# Substitutions in a nanobody against an ATP-binding cassette domain protein

The target is an ATP-binding cassette domain-containing protein from *Mammaliicoccus*.

Target sequence: MIKLVNVSKEHQRNQLLNNINLEIERGKVYGFKGRNGSGKTMLLRAILGLIKVDGQVIINDKALKFGAKYPLKVGVFIEKPSIITEFTALKNLKLVAALKGITDINVMTKYLVELGLDYKDKRKVRKYSLGMKQKVGIAQTLMGEPELIVLDEPTNALDRKSIEKLVQILERLKQQGCTILIASHQFEDIESVVDEVVHIEAGALE

Starting nanobody, numbered sequentially along the chain: DVQLQASGGGSVQAGGSLRLSCVASQNVFIKFIMGWYRQVPGSQRERVALIAGDVTDLAGSVEGRFTISRDNAKNSIYLQMNNLKPEDSAVYYCRAIGLGDYWGQGTQVTVSS

All structures and outcomes here are computed predictions, not laboratory measurements.

## Step 1

Binder Ile30 rests against target Lys69, Gly53 grazes target Ala98 and Leu99, and Asp57 forms a salt bridge with target Lys91. What happens with I30F, G53I and D57L?

The variant is far less likely to bind, by the model, than its parent, the starting design. It cannot be placed reliably on the target, so the lost charge and added bulk are only suspects.

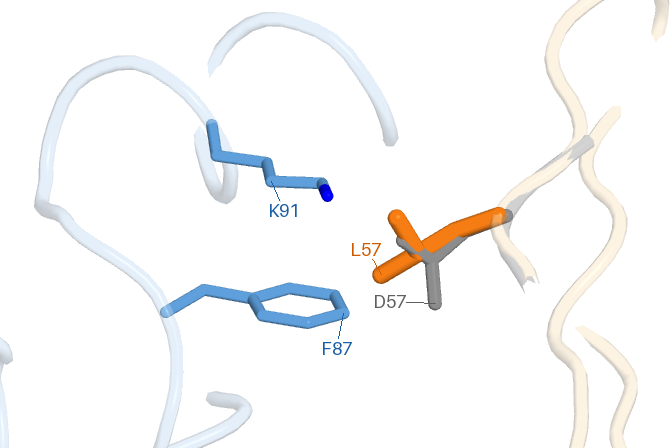
D57L overlaid on the parent's pose near target Phe87 and Lys91, with the old side chain gray, the new orange and target residues blue. Here and below, any dashes link polar atoms that lie close in one sampled model; a bond that most other predictions lack is treated as absent in the text.

## Step 2

Binder Phe32 brushes target Leu99, binder Leu50 meets target Phe87, and binder Leu99 contacts target Leu50 and Val76. How do F32G, L50G and L99Y fare?

Predicted binding is greatly reduced. Tyr99 adds target Val74, but Gly50 loses target Phe87. The Asp57 salt bridge and binder Ile33's contact with target Ile84 also disappear. The glycines may remove support for the interface.

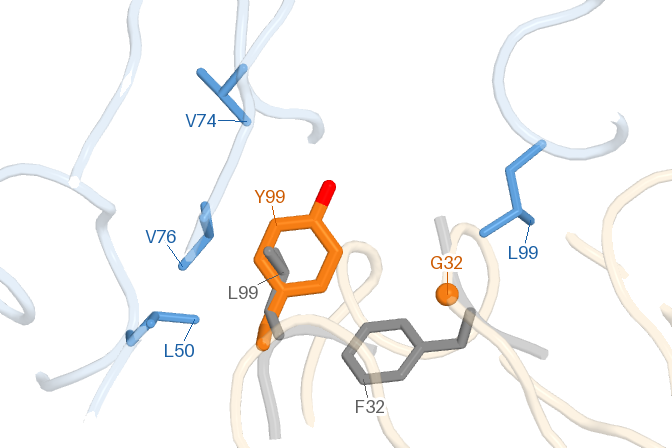
L99Y and F32G with target Leu50, Val74, Val76 and Leu99.

## Step 3

Binder Ile33 sits against target Ile84, Leu95 and Leu99, and binder Leu99 against target Leu50 and Val76. What follows from I33K and L99I?

Predicted binding is essentially unchanged, and the parent stays. Lys33 gives up target Leu99 but hydrogen-bonds to the backbone of target Ser82, against which binder Ile97 no longer packs. Ile99 keeps both partners. Gains and losses may cancel.

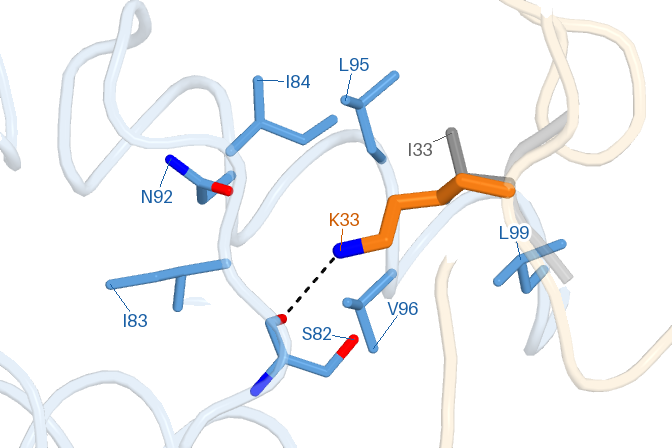
I33K among target Ser82, Ile84, Leu95 and Leu99.

## Step 4

Binder Ala52 contacts target Leu95 and Leu99, Asp57 pairs with target Lys91, and Ile97 meets target Ser82 and Ile84. What if all turn aromatic, through A52F, D57Y and I97F?

This is a much poorer predicted binder. No dependable complex emerges; the rings may be too large, though none can be blamed individually.

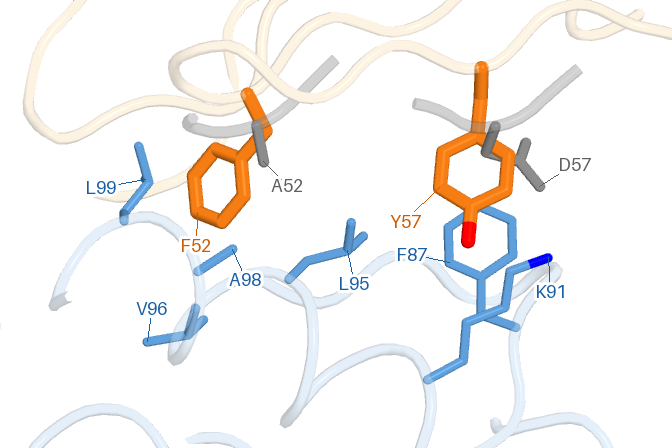
A52F and D57Y near target Phe87, Lys91, Leu95 and Leu99.

## Step 5

Binder Ile30 lies on target Lys69, Phe32 skims target Leu99, and Gly98 makes a backbone hydrogen bond to target Ser82. Where do I30Y, F32W and G98A lead?

The variant is level with the parent by the score and is set aside. Both aromatics repeat the old contacts. Ala98 loses the hydrogen bond, suggesting that it is dispensable.

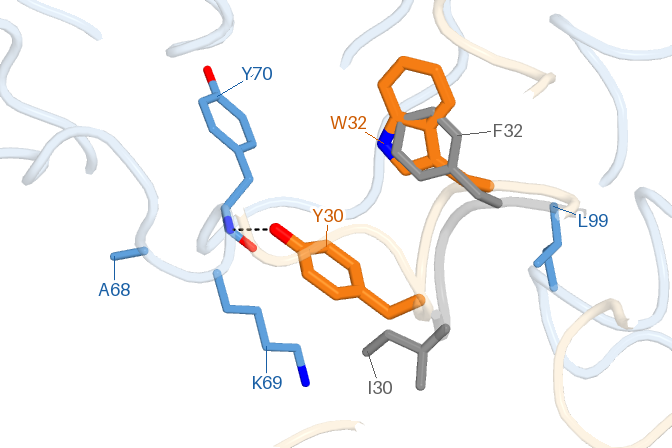
I30Y and F32W with target Ala68, Lys69, Tyr70 and Leu99.

## Step 6

Gly53, in the binder's CDR2 loop, lightly touches target Ala98 and Leu99. What does G53Y do alone?

The nanobody is predicted to bind far more weakly. Tyrosine makes the same marginal contacts, so these do not explain the drop. The loop may need glycine's small size or backbone freedom.

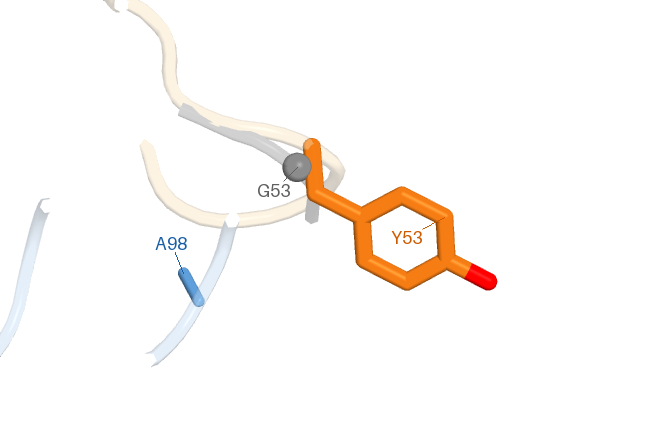
G53Y beside target Ala98.

## Step 7

Binder Phe29 and Gly53 both graze target Leu99, and Gly53 also target Ala98. What comes of F29W with G53F?

Predicted binding is reduced. Neither ring gains a contact. Losing glycine could again be the cause, although Trp29 may also affect the result.

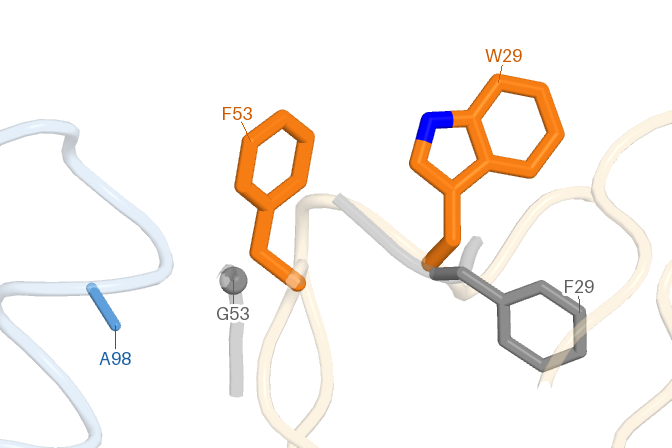
G53F and F29W with target Ala98.

## Step 8

Binder Phe32 brushes target Leu99, Val55 rests on target Ala98, and Gly98 hydrogen-bonds to target Ser82. How do F32L, V55I and G98V compare?

The model finds binding about equally likely, so the parent remains. Leu32 and Ile55 preserve the old contacts. Val98 loses its hydrogen bond, while binder Lys31 gains one to target Leu72's backbone, perhaps compensating.

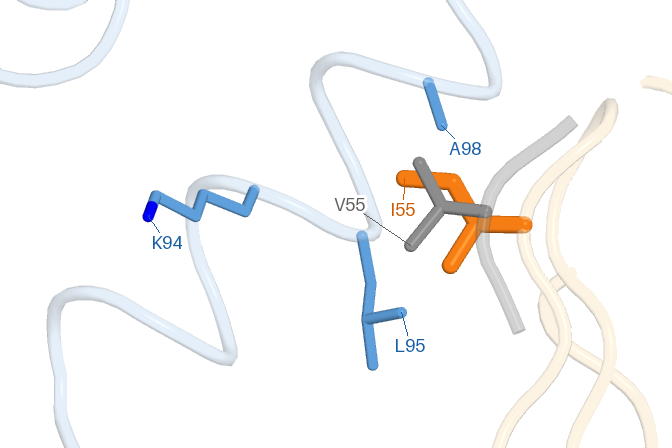
V55I near target Lys94, Leu95 and Ala98.

## Step 9

The methyl group of binder Ala52 lies against Leu95 and Leu99 on a target helix. What is the effect of A52L?

The result is far inferior by the score. Leu52 additionally reaches target Val96, but the nanobody shifts. Despite new CDR1 contacts, binder Ile33 loses target Leu95 and Leu99, and Ile97 loses target Ser82. Leucine probably wedges apart surfaces that already fit closely.

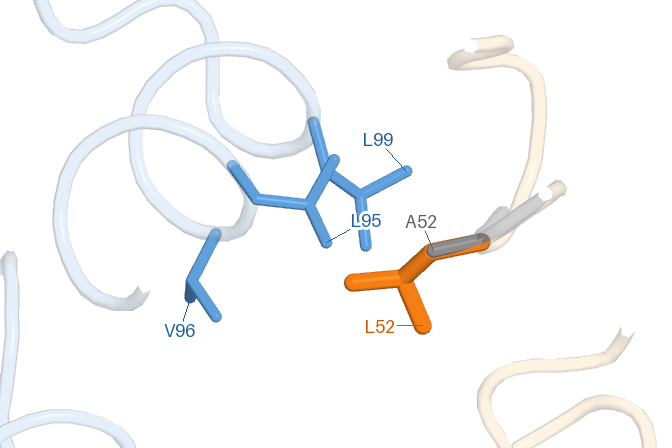
A52L with target Leu95, Val96 and Leu99, the old binder overlaid on the new pose.

## Step 10

Binder Phe32 just reaches target Leu99, and Gly53 skims target Ala98 and Leu99. What about F32Y and G53L?

The pair makes a poorer predicted binder. Tyr32 now also grazes target Leu50, and Leu53 sits firmly against both its neighbours. That extra packing may not repay the cost of replacing glycine.

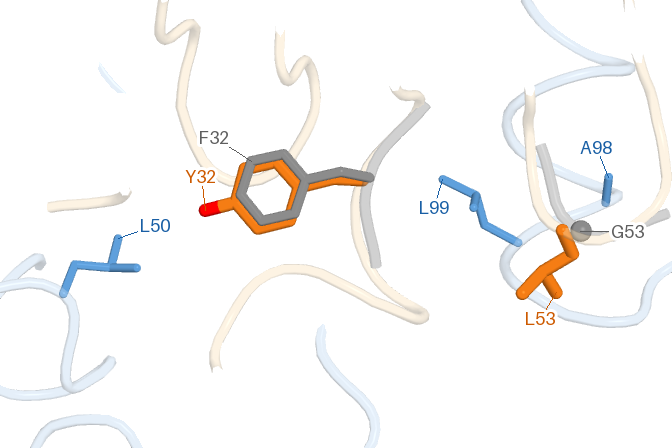
G53L and F32Y with target Leu50, Ala98 and Leu99.

## Step 11

Binder Asp57 pairs its negative charge with target Lys91. How does the design respond to D57S?

It is predicted to bind more weakly. Serine still hydrogen-bonds to the lysine, which suggests that a neutral partner cannot replace the attraction between opposite charges here.

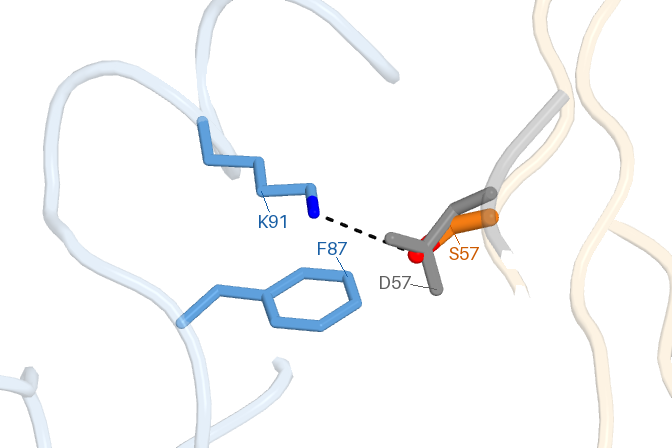
D57S beside target Phe87 and Lys91.

## Step 12

Binder Ile30 leans on Lys69 in a target loop. Does I30W alter the prediction?

Predicted binding is about the same, and the substitution is not kept. Tryptophan spans target Lys69, Tyr70 and Val74, so broader contact alone seems insufficient here.

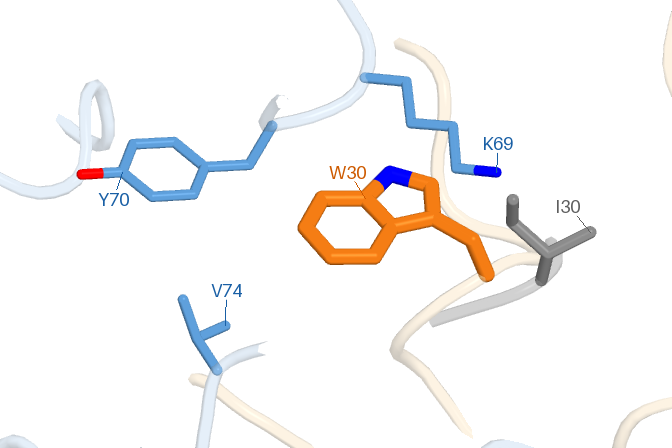
I30W with target Lys69, Tyr70 and Val74.

## Step 13

Binder Gln26 grazes target Phe66 and Gly67, Ala52 meets target Leu95 and Leu99, and Asp57 bridges to target Lys91. What do Q26M, A52V and D57W bring?

Binding becomes much less likely, by the model. There is no trustworthy pose to inspect, but crowding at 52 and charge loss at 57 would agree with steps 9 and 11.

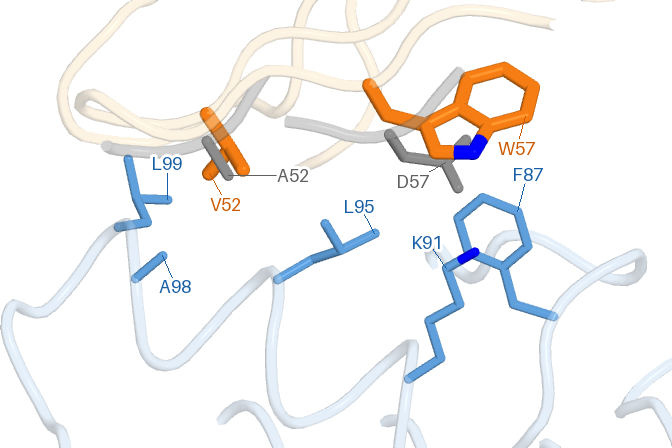
A52V and D57W near target Phe87, Lys91, Leu95 and Leu99.

## Step 14

Binder Phe32, in CDR1, makes only glancing contact with target Leu99. What happens with F32Q?

The variant is predicted to bind more tightly and becomes the parent. Gln32 itself remains marginal. However, binder Gln26 now packs against target Lys69, while Asn27 contacts target Gly67 and hydrogen-bonds to target Gly49's backbone. A flexible, polar side chain may let CDR1 settle differently.

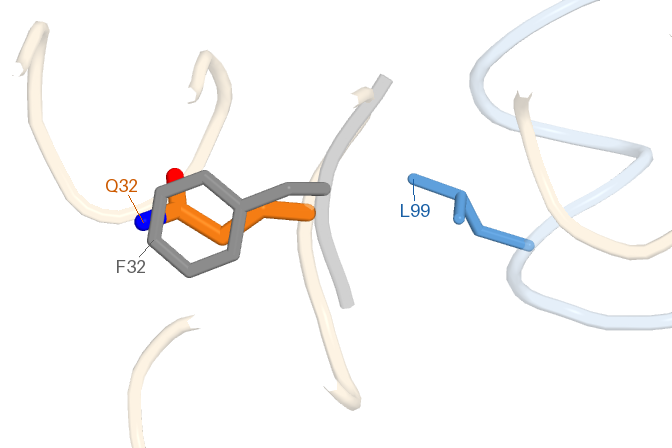
F32Q beside target Leu99.

## Step 15

In the new parent, binder Ala52 still touches target Leu95 and Leu99. How does A52V turn out?

Predicted binding is sharply reduced. Val52 exchanges target Leu95 for Ala98, the newly gained CDR1 contacts give way to others, and binder Lys31 approaches the like-charged target Lys69. Even valine appears too bulky.

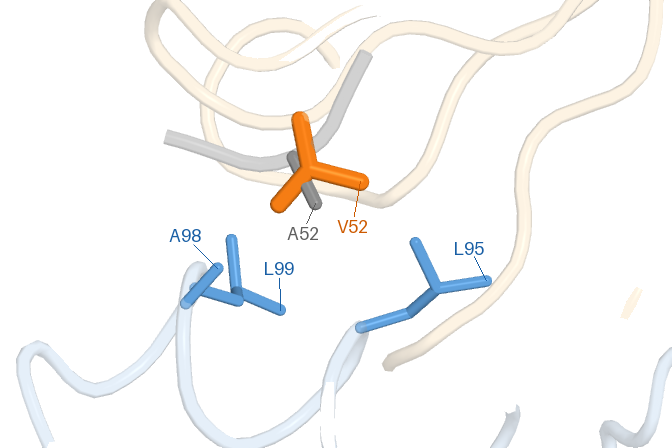
A52V with target Leu95, Ala98 and Leu99.

## Step 16

Binder Val28 has no lasting target contact, and Gly98 now only brushes target Val76 and Ser82. What results from V28L and G98N?

This is a better predicted binder, and both substitutions are carried forward. Leu28 reaches target Leu50 and Tyr70. Asn98 contacts target Leu99 and makes a backbone hydrogen bond to target Ser82. Binder Asp1 and Asn27 gain hydrogen bonds to the target backbone at Lys52 and Ala68, respectively, while some other contacts lapse. Better coverage of nonpolar surface may help, through either substitution.

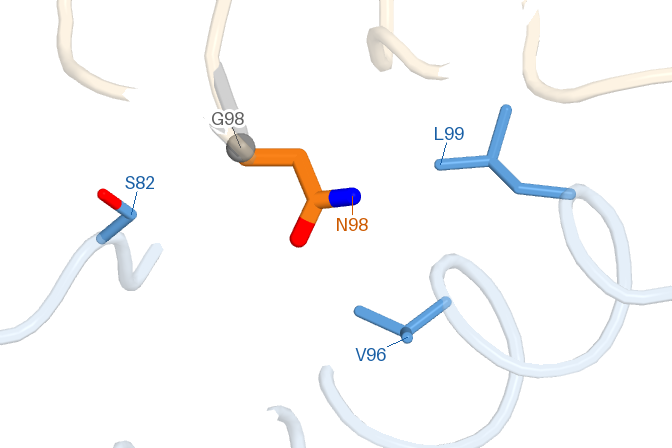
G98N near target Ser82, Val96 and Leu99.

## Step 17

Binder Lys31 touches target Val74 and hydrogen-bonds to target Leu72's backbone, while Val55 rests on target Ala98. What do K31E and V55L do?

Predicted binding is effectively unchanged, so the parent stands. Glu31 loses the hydrogen bond and only skims target Val74, Leu99 and Lys100. Leu55 adds target Leu95 and binder Asn27 adds target Gly49, possibly offsetting that loss.

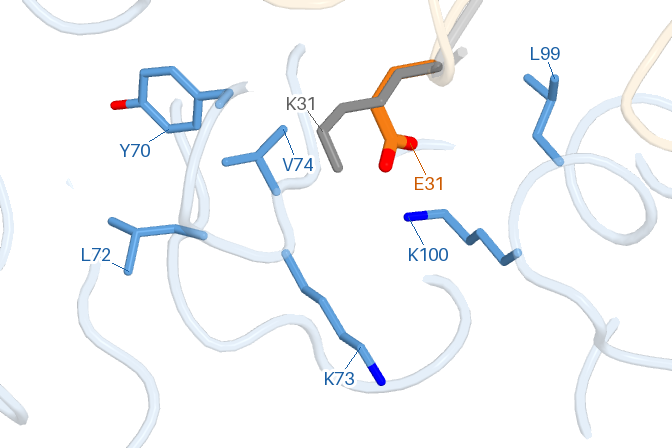
K31E among target Leu72, Val74, Leu99 and Lys100.

## Step 18

Binder Lys31 contacts target Leu72 and Val74, Leu58 has no stable target partner, and binder Leu99 meets target Val76. How do K31E, L58Y and L99V fare?

Predicted binding is improved, and all three are kept. Glu31 retains target Val74 and forms a salt bridge with target Lys100. Val99 touches target Leu50 and Val76, while Tyr58 remains unengaged. Binder Leu28 trades target Leu50 for Val74, and Asn98 loses its hydrogen bond. The salt bridge may contribute, but K31E did not form it in step 17, so the credit belongs to the combination.

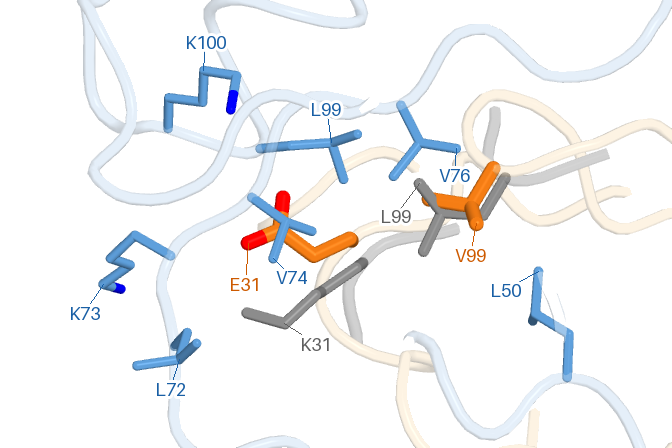
K31E and L99V with target Leu50, Val74, Val76 and Lys100.

## What the predictions favor

The best design comes from step 18 and carries V28L, K31E, F32Q, L58Y, G98N and L99V. It is a far better predicted binder than the start, with a confidently modelled interface.

Final sequence: DVQLQASGGGSVQAGGSLRLSCVASQNLFIEQIMGWYRQVPGSQRERVALIAGDVTDYAGSVEGRFTISRDNAKNSIYLQMNNLKPEDSAVYYCRAINVGDYWGQGTQVTVSS

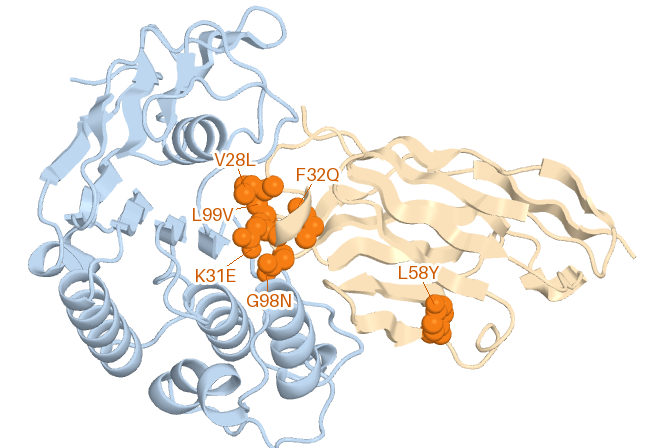
The final complex, with the target pale blue, the binder pale orange and changed side chains as orange spheres.

The predictions favor a close hydrophobic fit against the target helix bearing Leu95, Ala98 and Leu99, supplied by binder Ile33, Ala52 and Val55. Nearby, binder Leu50 covers target Phe87, Ile97 covers target Ser82 to Ile84, and Val99 covers target Leu50 and Val76. Complementary charges accompany this packing: binder Asp57, Arg47, Glu31 and Asp1 pair with target Lys91, Glu86, Lys100 and Lys9, respectively, though only Asp57 is tested alone.

In CDR1, the favored design has polar Gln32, nonpolar Leu28 against target Leu48, Tyr70 and Val74, and Asn27 hydrogen-bonding to the backbone of the target's Lys65 to Tyr70 loop. Aromatics at binder position 30 bring no evident benefit. Above all, the predictions argue against enlarging binder Ala52, putting bulk at Gly53 or removing the charge of Asp57.